# What Does This Endonuclease Face Ask of a Nanobody?

The surface at stake is a helical face with strands and loops at its edge, on the tRNA intron endonuclease catalytic domain-containing protein from Sulfolobaceae. The binder is a nanobody, a single antibody domain with three variable loops (CDR1 to CDR3). Every structure and every verdict on binding here is computed; nothing has been tested at the bench.

Target sequence: MAENNDIDKFIVINDLKQRGKKGRISGKYIYLESGNRKYIIKTINENNKVNIREIEDFVSFSSKIDKESVIAIVDKYGDVSYYFLSEIKLNKKGE

Starting nanobody: QVQLQESGGGLVQAGGSLRVSCAASGRTSDIAITAWFRQAPGKEREFLAAMARDGDTHYGDSVRGRFTISRDYAKNSVDLQLDGLRPEDTAVYYCAALLNRAAKRPGDDMFYWGQGTQVTVSS

This is the structural model for those sequences.
Amino acid sequence: MAENNDIDKFIVINDLKQRGKKGRISGKYIYLESGNRKYIIKTINENNKVNIREIEDFVSFSSKIDKESVIAIVDKYGDVSYYFLSEIKLNKKGE
Amino acid sequence: QVQLQESGGGLVQAGGSLRVSCAASGRTSDIAITAWFRQAPGKEREFLAAMARDGDTHYGDSVRGRFTISRDYAKNSVDLQLDGLRPEDTAVYYCAALLNRAAKRPGDDMFYWGQGTQVTVSS
Repeated sequence: MAENNDIDKFIVINDLKQRGKKGRISGKYIYLESGNRKYIIKTINENNKVNIREIEDFVSFSSKIDKESVIAIVDKYGDVSYYFLSEIKLNKKGE
Repeated sequence: QVQLQESGGGLVQAGGSLRVSCAASGRTSDIAITAWFRQAPGKEREFLAAMARDGDTHYGDSVRGRFTISRDYAKNSVDLQLDGLRPEDTAVYYCAALLNRAAKRPGDDMFYWGQGTQVTVSS
């Protein structure tokens, strides 16, 4: 369940502010413009199970817009790490 | 080090109002976000509202329009005004603080929690 999703996005917004960046929450995602680039950000809380469908939805949606796709992970301490989707590998093979 | 103390809980009739307050002490300049949660017996803790240092606010969907978070600069507190109370709002109300990135130490929990204040709404 995404029972704390609202506060996780707010945590990420505040983290962005501390980094001198102004994000905007709209629906499921955060939108950010910085350095002539546009970003769409999905928030994940480290302590929550991640539904793979949610990741697939994000990838599908973000591929249709002219923005860089980013995953923001809120860890158990409240620290936020940011990753481009191109840096995230999903290993589907049981090798 | 930050300590939080909630106050303002009590017994109120349905349809009534209460104001709960979160007073912070210690290194309060380290607080980035002050938030209110509640927890009823047998239920998961529920996010209600949060306020950032700059005054930005964010509300949980279930309480939008009924609860209002505000800062009392004279008391140095973050308050939650609870209006239109229903028996379903009966819970322990908790204040929580998320510290600035620079003030966090390895091994700290995400939130520093107060002890909670009981709100009981009679029908």

Residues are numbered sequentially along each chain, not by an antibody scheme.

The target's main helix offers greasy side chains, Ile7, Phe10 and Ile11, bordered by charged and polar ones: Asp6, Asn14, Asp15, Lys17 and Gln18. Beside it lie Lys76, Tyr77, Gly78 and Asp79. In the starting model, the binder's Ile33, Ala50 and Ala52 sit against Phe10, while Asp54 and Asp56 form salt bridges with Lys17. CDR3 reaches the neighbouring loop and strand through Lys104 and Met110. Each candidate below edits the incumbent, the best design so far.

## Alanine 32 to tryptophan, histidine 58 to tyrosine, lysine 104 to arginine

How should this triple edit be ranked against the starting design in binding the target? Above it, by prediction, so all three edits carry forward.

In CDR1, Ala32 only grazes the target, whereas Trp32 lies against Asn14, Asp15 and Gln18. In CDR2, His58 touches Phe10 and hydrogen-bonds to the backbone of Asp6; Tyr58 bonds to Asp6, keeps Phe10 and adds Ile25. In CDR3, Arg104 keeps Lys104's salt bridge with Asp79. The added aromatic surface probably helps, though the three shares can't be separated.

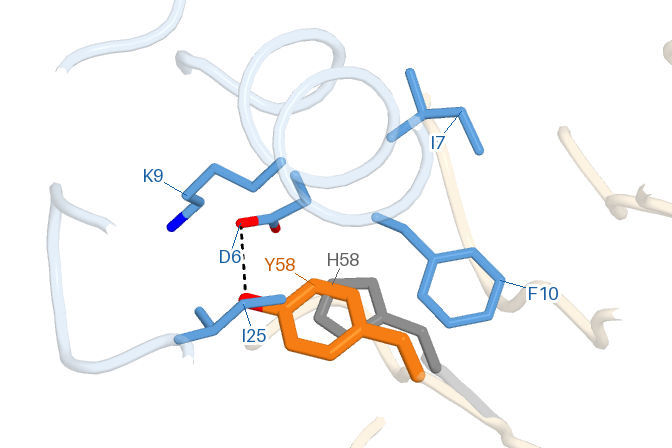
Histidine 58 to tyrosine, with the old side chain in gray, the new one in orange, and the target's Asp6, Ile7, Lys9, Phe10 and Ile25 in blue. These views use one predicted model apiece and draw its polar contacts as dashes; a bond that most other predictions lack is treated as absent in the text.

## Alanine 35 to tyrosine, tyrosine 58 to alanine

Does this pair favour binding or disfavour it? It disfavours it strongly, according to the model, and the incumbent stays.

Tyr35, in CDR1, gains contact with the target's Ile7, but the binder's Phe111 loses its own hold there. Ala58 keeps only Phe10, giving up Asp6 and Ile25. The likely reason is that alanine is too small and too plain to replace tyrosine's contacts, although the edit at 35 may share the blame.

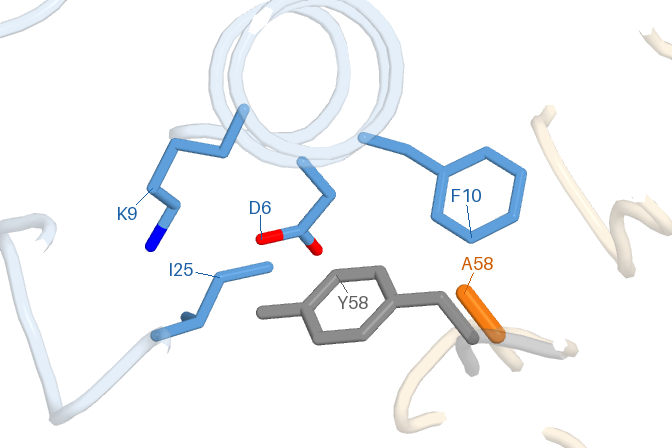
Tyrosine 58 to alanine, beside the target's Asp6, Lys9, Phe10 and Ile25.

## Isoleucine 33 to aspartate, tyrosine 58 to arginine

Might this pair improve the affinity of the binder for the target? No, predicted affinity drops a long way, and neither edit is kept.

In the incumbent, Ile33 nestles against Phe10 and Ile11 from CDR1, and Tyr58 holds Asp6, Phe10 and Ile25. The model finds no dependable placement for the variant, so there are no new contacts to read. A charged aspartate among greasy neighbours is a plausible cause; what Arg58 does by itself remains unknown.

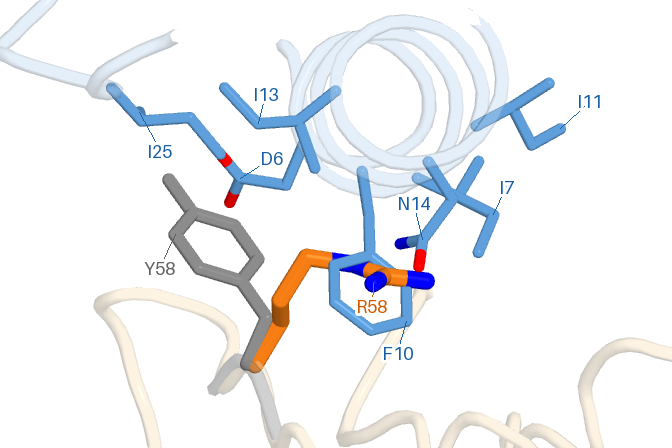
Tyrosine 58 to arginine, with the variant laid onto the earlier design's pose near the target's Asp6, Ile7, Phe10, Ile11, Ile13, Asn14 and Ile25.

## Alanine 35 to serine, tyrosine 58 to aspartate

Beneficial, detrimental or neutral: which label fits this pair? Detrimental, and heavily so in the prediction; the incumbent is unchanged.

Position 35 grazes the target's Ile7 before and after. At 58, aspartate retains Phe10 but loses the hydrogen bond to Asp6 and the contact with Ile25, and Arg104 gives up Gly78. Putting a negative charge near the target's negative Asp6 probably hurts, on top of the lost aromatic ring.

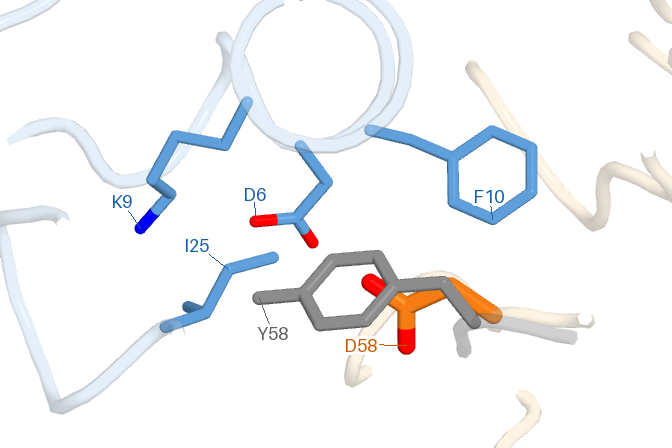
Tyrosine 58 to aspartate, beside the target's Asp6, Lys9, Phe10 and Ile25.

## Leucine 99 to methionine, methionine 110 to phenylalanine

Where does this CDR3 pair rank against the incumbent? Above it, the model expects, and both edits join the design.

Residue 99 has no steady contact with the target in either form. Phe110 keeps Met110's neighbours, Ile11, Tyr77 and Gly78, but loses a backbone-to-backbone hydrogen bond with Lys76. Elsewhere Leu98 gains Ile7, while Trp32 loses Asp15. An aromatic ring may suit this greasy patch better than methionine's flexible chain, though the contact changes are mixed.

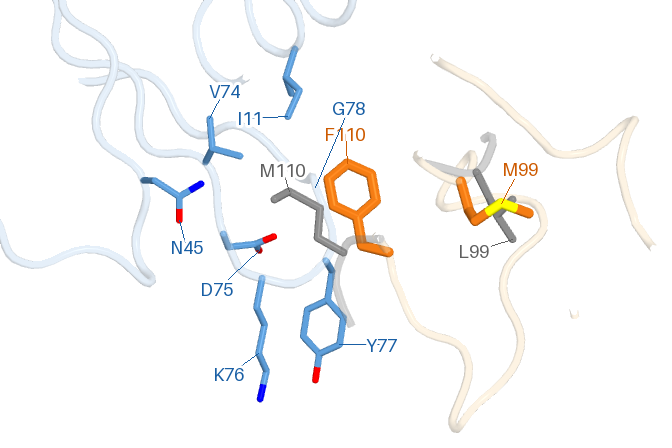
Methionine 110 to phenylalanine and leucine 99 to methionine, with the target's Ile11, Asn45, Val74, Asp75, Lys76, Tyr77 and Gly78.

## Tyrosine 58 to glutamate, phenylalanine 110 to leucine

Is binding favoured or disfavoured by this pair? Disfavoured, and by a large predicted margin, so the incumbent holds.

Tyr58 had been holding Asp6, Phe10 and Ile25, with Phe110 against Ile11, Tyr77 and Gly78. No reliable pose emerges for the variant, leaving the fate of those contacts open. Glutamate would bring negative charge towards Asp6, a likely source of trouble; leucine, greasy but not aromatic, can't be judged apart from it.

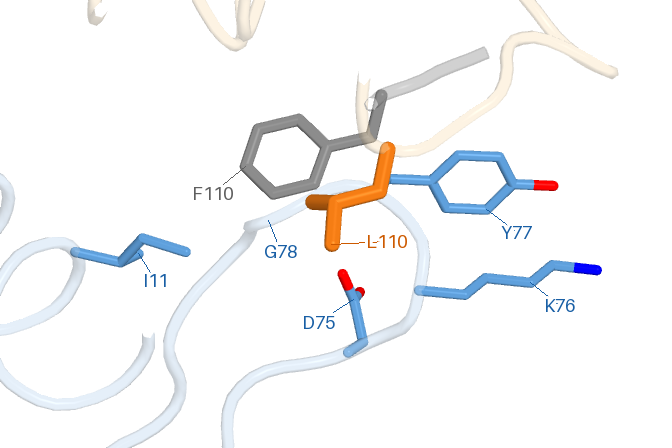
Phenylalanine 110 to leucine, with the target's Ile11, Asp75, Lys76, Tyr77 and Gly78.

## Leucine 98 to phenylalanine, phenylalanine 110 to tyrosine

Can this CDR3 pair be said to improve affinity? No, the computed affinity falls far below the incumbent's, and the design stays as it was.

Phe98 touches the same target residues as Leu98, Ile7 and Ile11. Tyr110 is left with Tyr77 alone, having lost Ile11 and Gly78. Trp32 recovers Asp15 and Arg101 gains a salt bridge there, evidently without rescuing the result. Perhaps tyrosine's polar hydroxyl fits poorly beside Ile11, but the larger ring at 98 could also contribute.

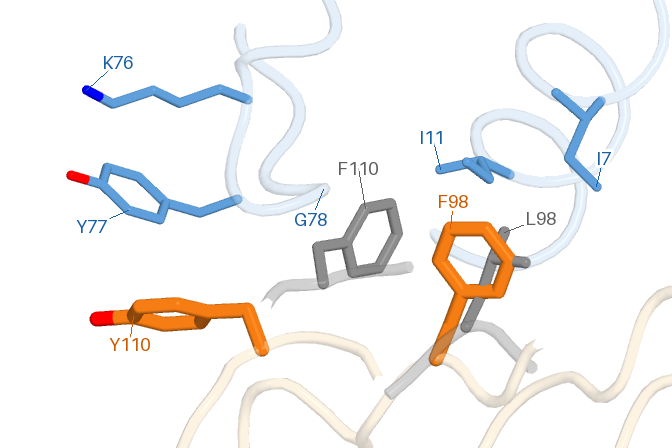
Phenylalanine 110 to tyrosine and leucine 98 to phenylalanine, with the target's Ile7, Ile11, Lys76, Tyr77 and Gly78.

## Tryptophan 32 to alanine, tyrosine 58 to histidine

What label suits this return to two starting residues? Detrimental, with a large predicted loss; tryptophan and tyrosine remain.

Ala32 merely brushes Asn14 and Gln18, where Trp32 also covered Ile11. His58 keeps Asp6 and Phe10 but drops Ile25, and its hydrogen bond now goes to Asp6's backbone. Arg101 trades its salt bridge with Asp79 for one with Asp15. The simplest inference is that too much aromatic surface is gone, with the two losses inseparable.

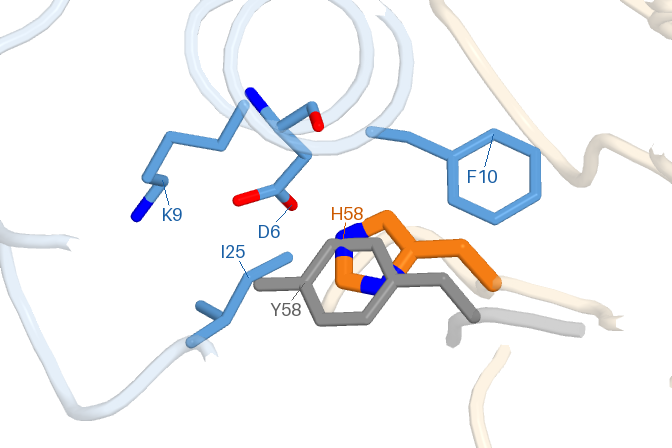
Tyrosine 58 to histidine in the variant that also carries Ala32, with the target's Asp6, Lys9, Phe10 and Ile25.

## Tryptophan 32 to serine, tyrosine 58 to histidine

How does this version compare with the incumbent? Well below it, by prediction, and nothing is carried forward.

Ser32 makes no lasting contact with the target, so Trp32's hold on Ile11, Asn14 and Gln18 disappears. His58 still touches Asp6 and Phe10, but without a hydrogen bond or Ile25. Phe37 and Leu98 also lose Ile7. Small, polar serine probably can't replace tryptophan's broad surface, though histidine again clouds the credit.

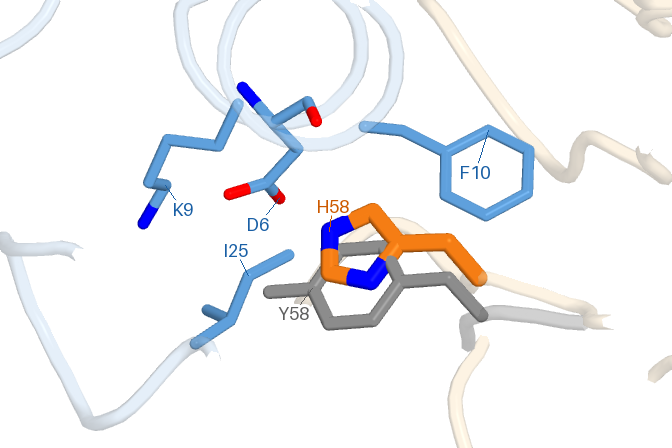
Tyrosine 58 to histidine in the variant that also carries Ser32, with the target's Asp6, Lys9, Phe10 and Ile25.

## Isoleucine 33 to methionine, aspartate 56 to tryptophan

Do these edits help binding or hinder it? They hinder it badly in the model, and the incumbent survives.

The whole pose shifts. Met33 touches Phe10, Ile13, Asn14 and Lys17, whereas Ile33 met Phe10, Ile11 and Asn14. Trp56 lies against Lys17 and Lys22 in place of Asp56's salt bridge with Lys17. Trp32 loses Ile11 and Asn14. Losing a negative charge opposite lysine may matter, but the shift prevents a clean assignment.

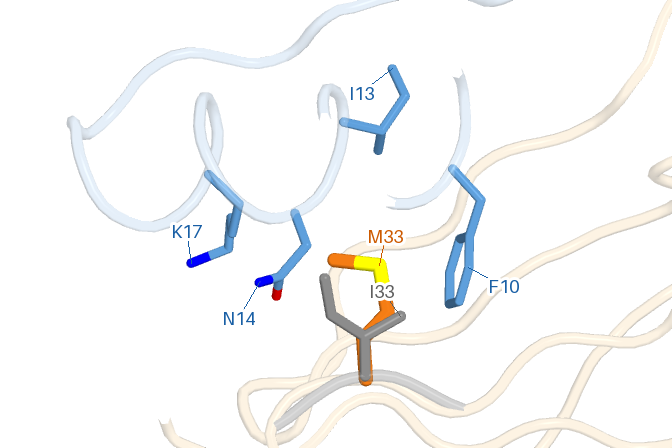
Isoleucine 33 to methionine, with the old binder laid onto the new pose around the target's Phe10, Ile13, Asn14 and Lys17.

## Alanine 52 to methionine, arginine 104 to glutamine

Would this pair tighten the binder's grip on the target? No, affinity is predicted to drop sharply, and both edits are set aside.

Ala52 sits against Phe10 in CDR2, and Arg104 contacts Tyr77, including a hydrogen bond to its backbone. The variant yields no trustworthy pose, so its contacts can't be compared. Methionine may be too bulky where alanine fits closely; glutamine also removes a positive charge near Asp79.

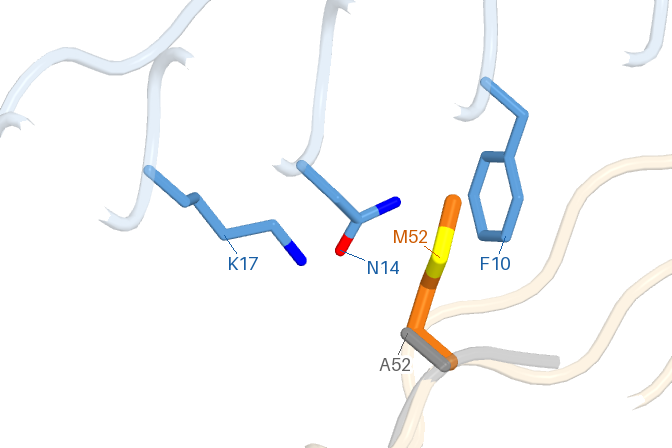
Alanine 52 to methionine, with the variant laid onto the earlier design's pose near the target's Phe10, Asn14 and Lys17.

## Tryptophan 32 to alanine, phenylalanine 110 to methionine

Which label belongs here: beneficial, detrimental or neutral? Detrimental, by a plain predicted margin, so both aromatics stay.

Ala32 barely reaches Asn14. Met110 regains the backbone-to-backbone hydrogen bond with Lys76 and keeps Tyr77 and Gly78, but loses Ile11. The pose shifts, and Tyr58 lets go of Asp6. Reduced aromatic surface is the likely cost, and the restored backbone bond does not make up for it.

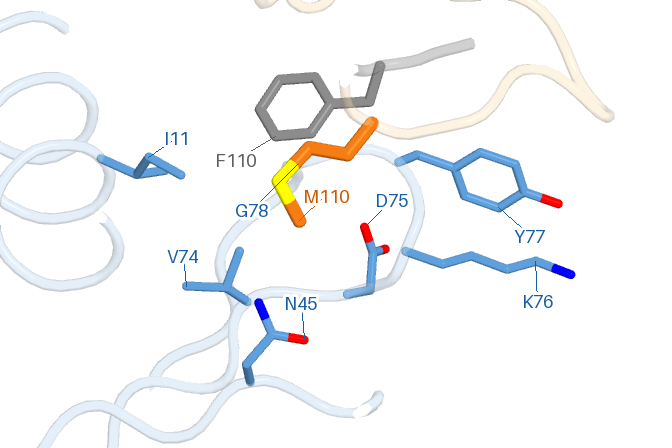
Phenylalanine 110 to methionine, with the target's Ile11, Asn45, Val74, Asp75, Lys76, Tyr77 and Gly78.

## Aspartate 54 to proline, aspartate 56 to glutamate, arginine 101 to glutamine

Where should this triple edit stand relative to the incumbent? Far below it, the computation suggests, and none of the three is adopted.

Asp54 and Asp56 both pair with Lys17, while Arg101 pairs with Asp79. The variant has no settled pose to inspect. Proline and glutamine each remove a charge that had a partner, a plausible cause; glutamate keeps its charge, and its own effect is hidden.

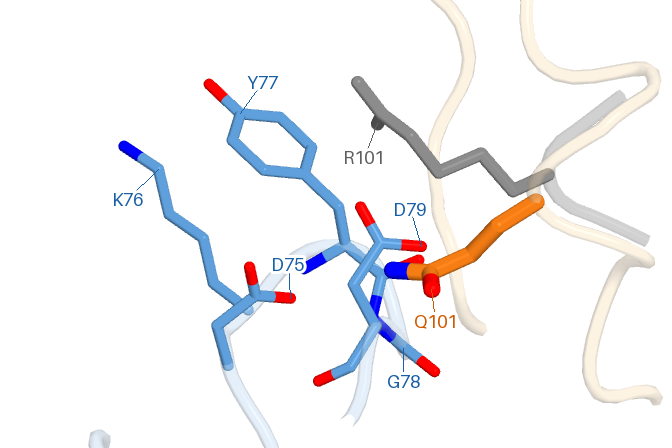
Arginine 101 to glutamine, with the variant laid onto the earlier design's pose near the target's Asp75, Lys76, Tyr77, Gly78 and Asp79.

## Asparagine 100 to serine, phenylalanine 111 to tyrosine

Does this CDR3 pair favour the complex? It does, by prediction, and both edits enter the incumbent.

Residue 100 makes no steady contact as asparagine or serine. Phe111 grazes Ile7; Tyr111 grazes Ile7 and Ile11. Trp32 regains Asp15. These are small changes, and they don't really explain the improvement.

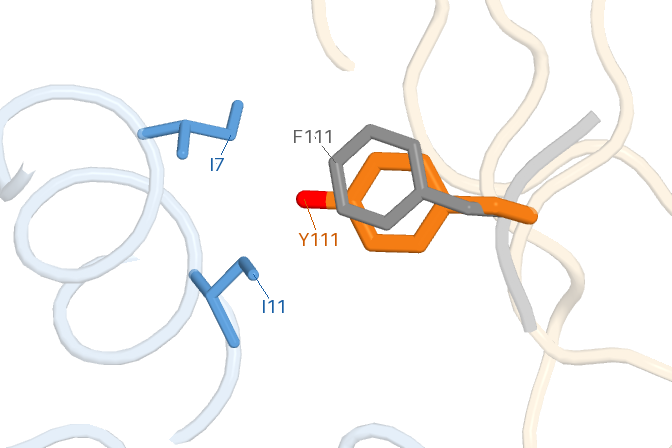
Phenylalanine 111 to tyrosine, with the target's Ile7 and Ile11.

## Alanine 52 to serine, aspartate 56 to serine

Is affinity improved by this pair of serines? No, it is predicted to hold steady, and the incumbent is retained without them.

Ser52 keeps Ala52's contact with Phe10 and adds a hydrogen bond to Asn14. Ser56 exchanges a salt bridge with Lys17 for a hydrogen bond to it, and loses Phe10. The gain at one position may offset the loss at the other.

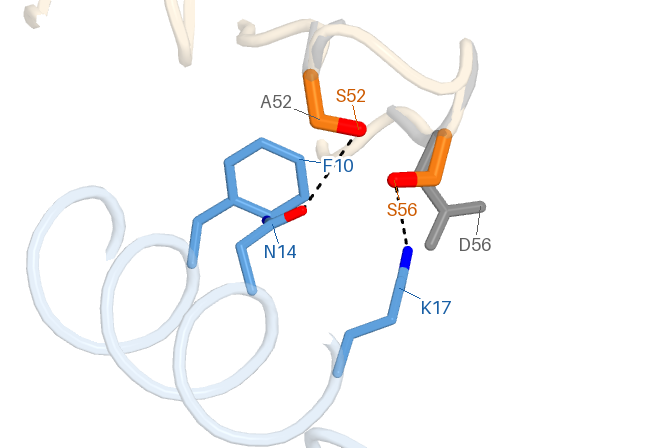
Alanine 52 to serine and aspartate 56 to serine, with the target's Phe10, Asn14 and Lys17.

## Aspartate 54 to serine, aspartate 56 to asparagine, arginine 104 to aspartate

What is the fitting label for this charge-altering trio? Detrimental, with a large predicted fall, and the incumbent stands.

Both aspartates had paired with Lys17, and Arg104 with Asp79. No convincing pose is found for the variant. Asp104 would bring negative charge towards negative Asp79, probably a serious problem, but the CDR2 edits may add to it.

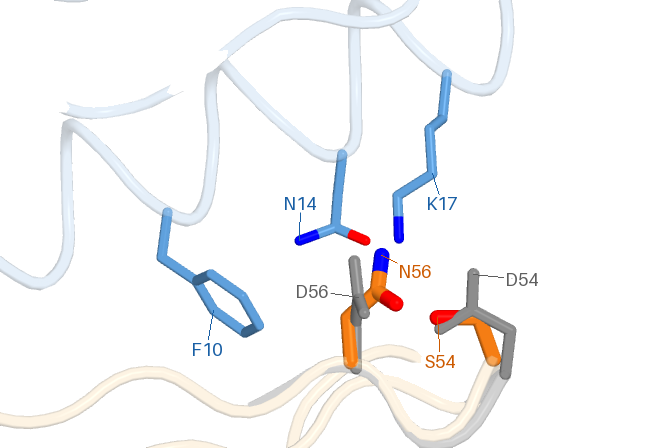
Aspartate 56 to asparagine and aspartate 54 to serine, with the variant laid onto the earlier design's pose near the target's Phe10, Asn14 and Lys17.

## The design that stands at the end

The best design is the one completed by serine 100 and tyrosine 111. It also carries Trp32, Tyr58, Met99, Arg104 and Phe110, and is predicted to bind far better than the start, through a confidently modelled interface.

Final nanobody: QVQLQESGGGLVQAGGSLRVSCAASGRTSDIWITAWFRQAPGKEREFLAAMARDGDTYYGDSVRGRFTISRDYAKNSVDLQLDGLRPEDTAVYYCAALMSRAARRPGDDFYYWGQGTQVTVSS

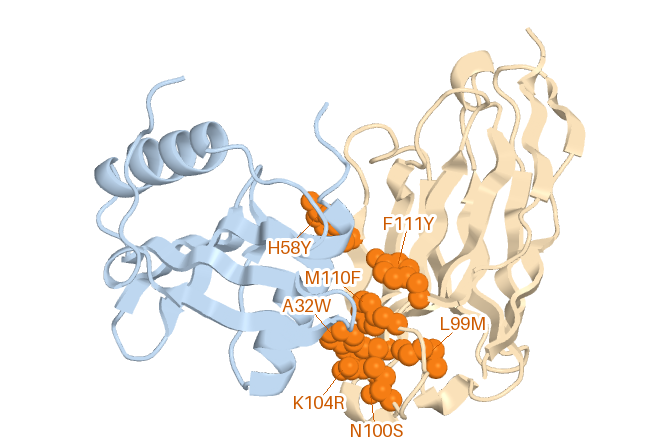
The whole final complex, with the target in pale blue, the binder in pale orange, and the side chains that differ from the start as orange spheres.

## What this target wants from a binder

The predictions favor a broad aromatic at binder position 32, over the target's Ile11, Asn14, Asp15 and Gln18; alanine and serine there appear only in losing candidates. They favor tyrosine at 58, which combines a ring for Phe10 and Ile25 with a hydrogen bond to Asp6. Alanine, arginine, aspartate, glutamate and histidine all accompany large losses, though always beside another edit. Phenylalanine looks best at 110, against Ile11, Tyr77 and Gly78, with leucine, tyrosine and methionine faring worse in company.

Around this core, keep isoleucine at 33 and something small at 52, where alanine and serine both seem acceptable. Positive charge at 101 and 104 suits Asp79, and negative charge at 54 suits Lys17. At 56 aspartate works, but serine can apparently serve when serine 52 is also present.

Avoid negative charge near Asp6 or Asp79, and avoid trimming the aromatics. Hold the lessons from paired edits loosely: no position was tested alone, and the gain that came with Ser100 and Tyr111 remains largely unexplained.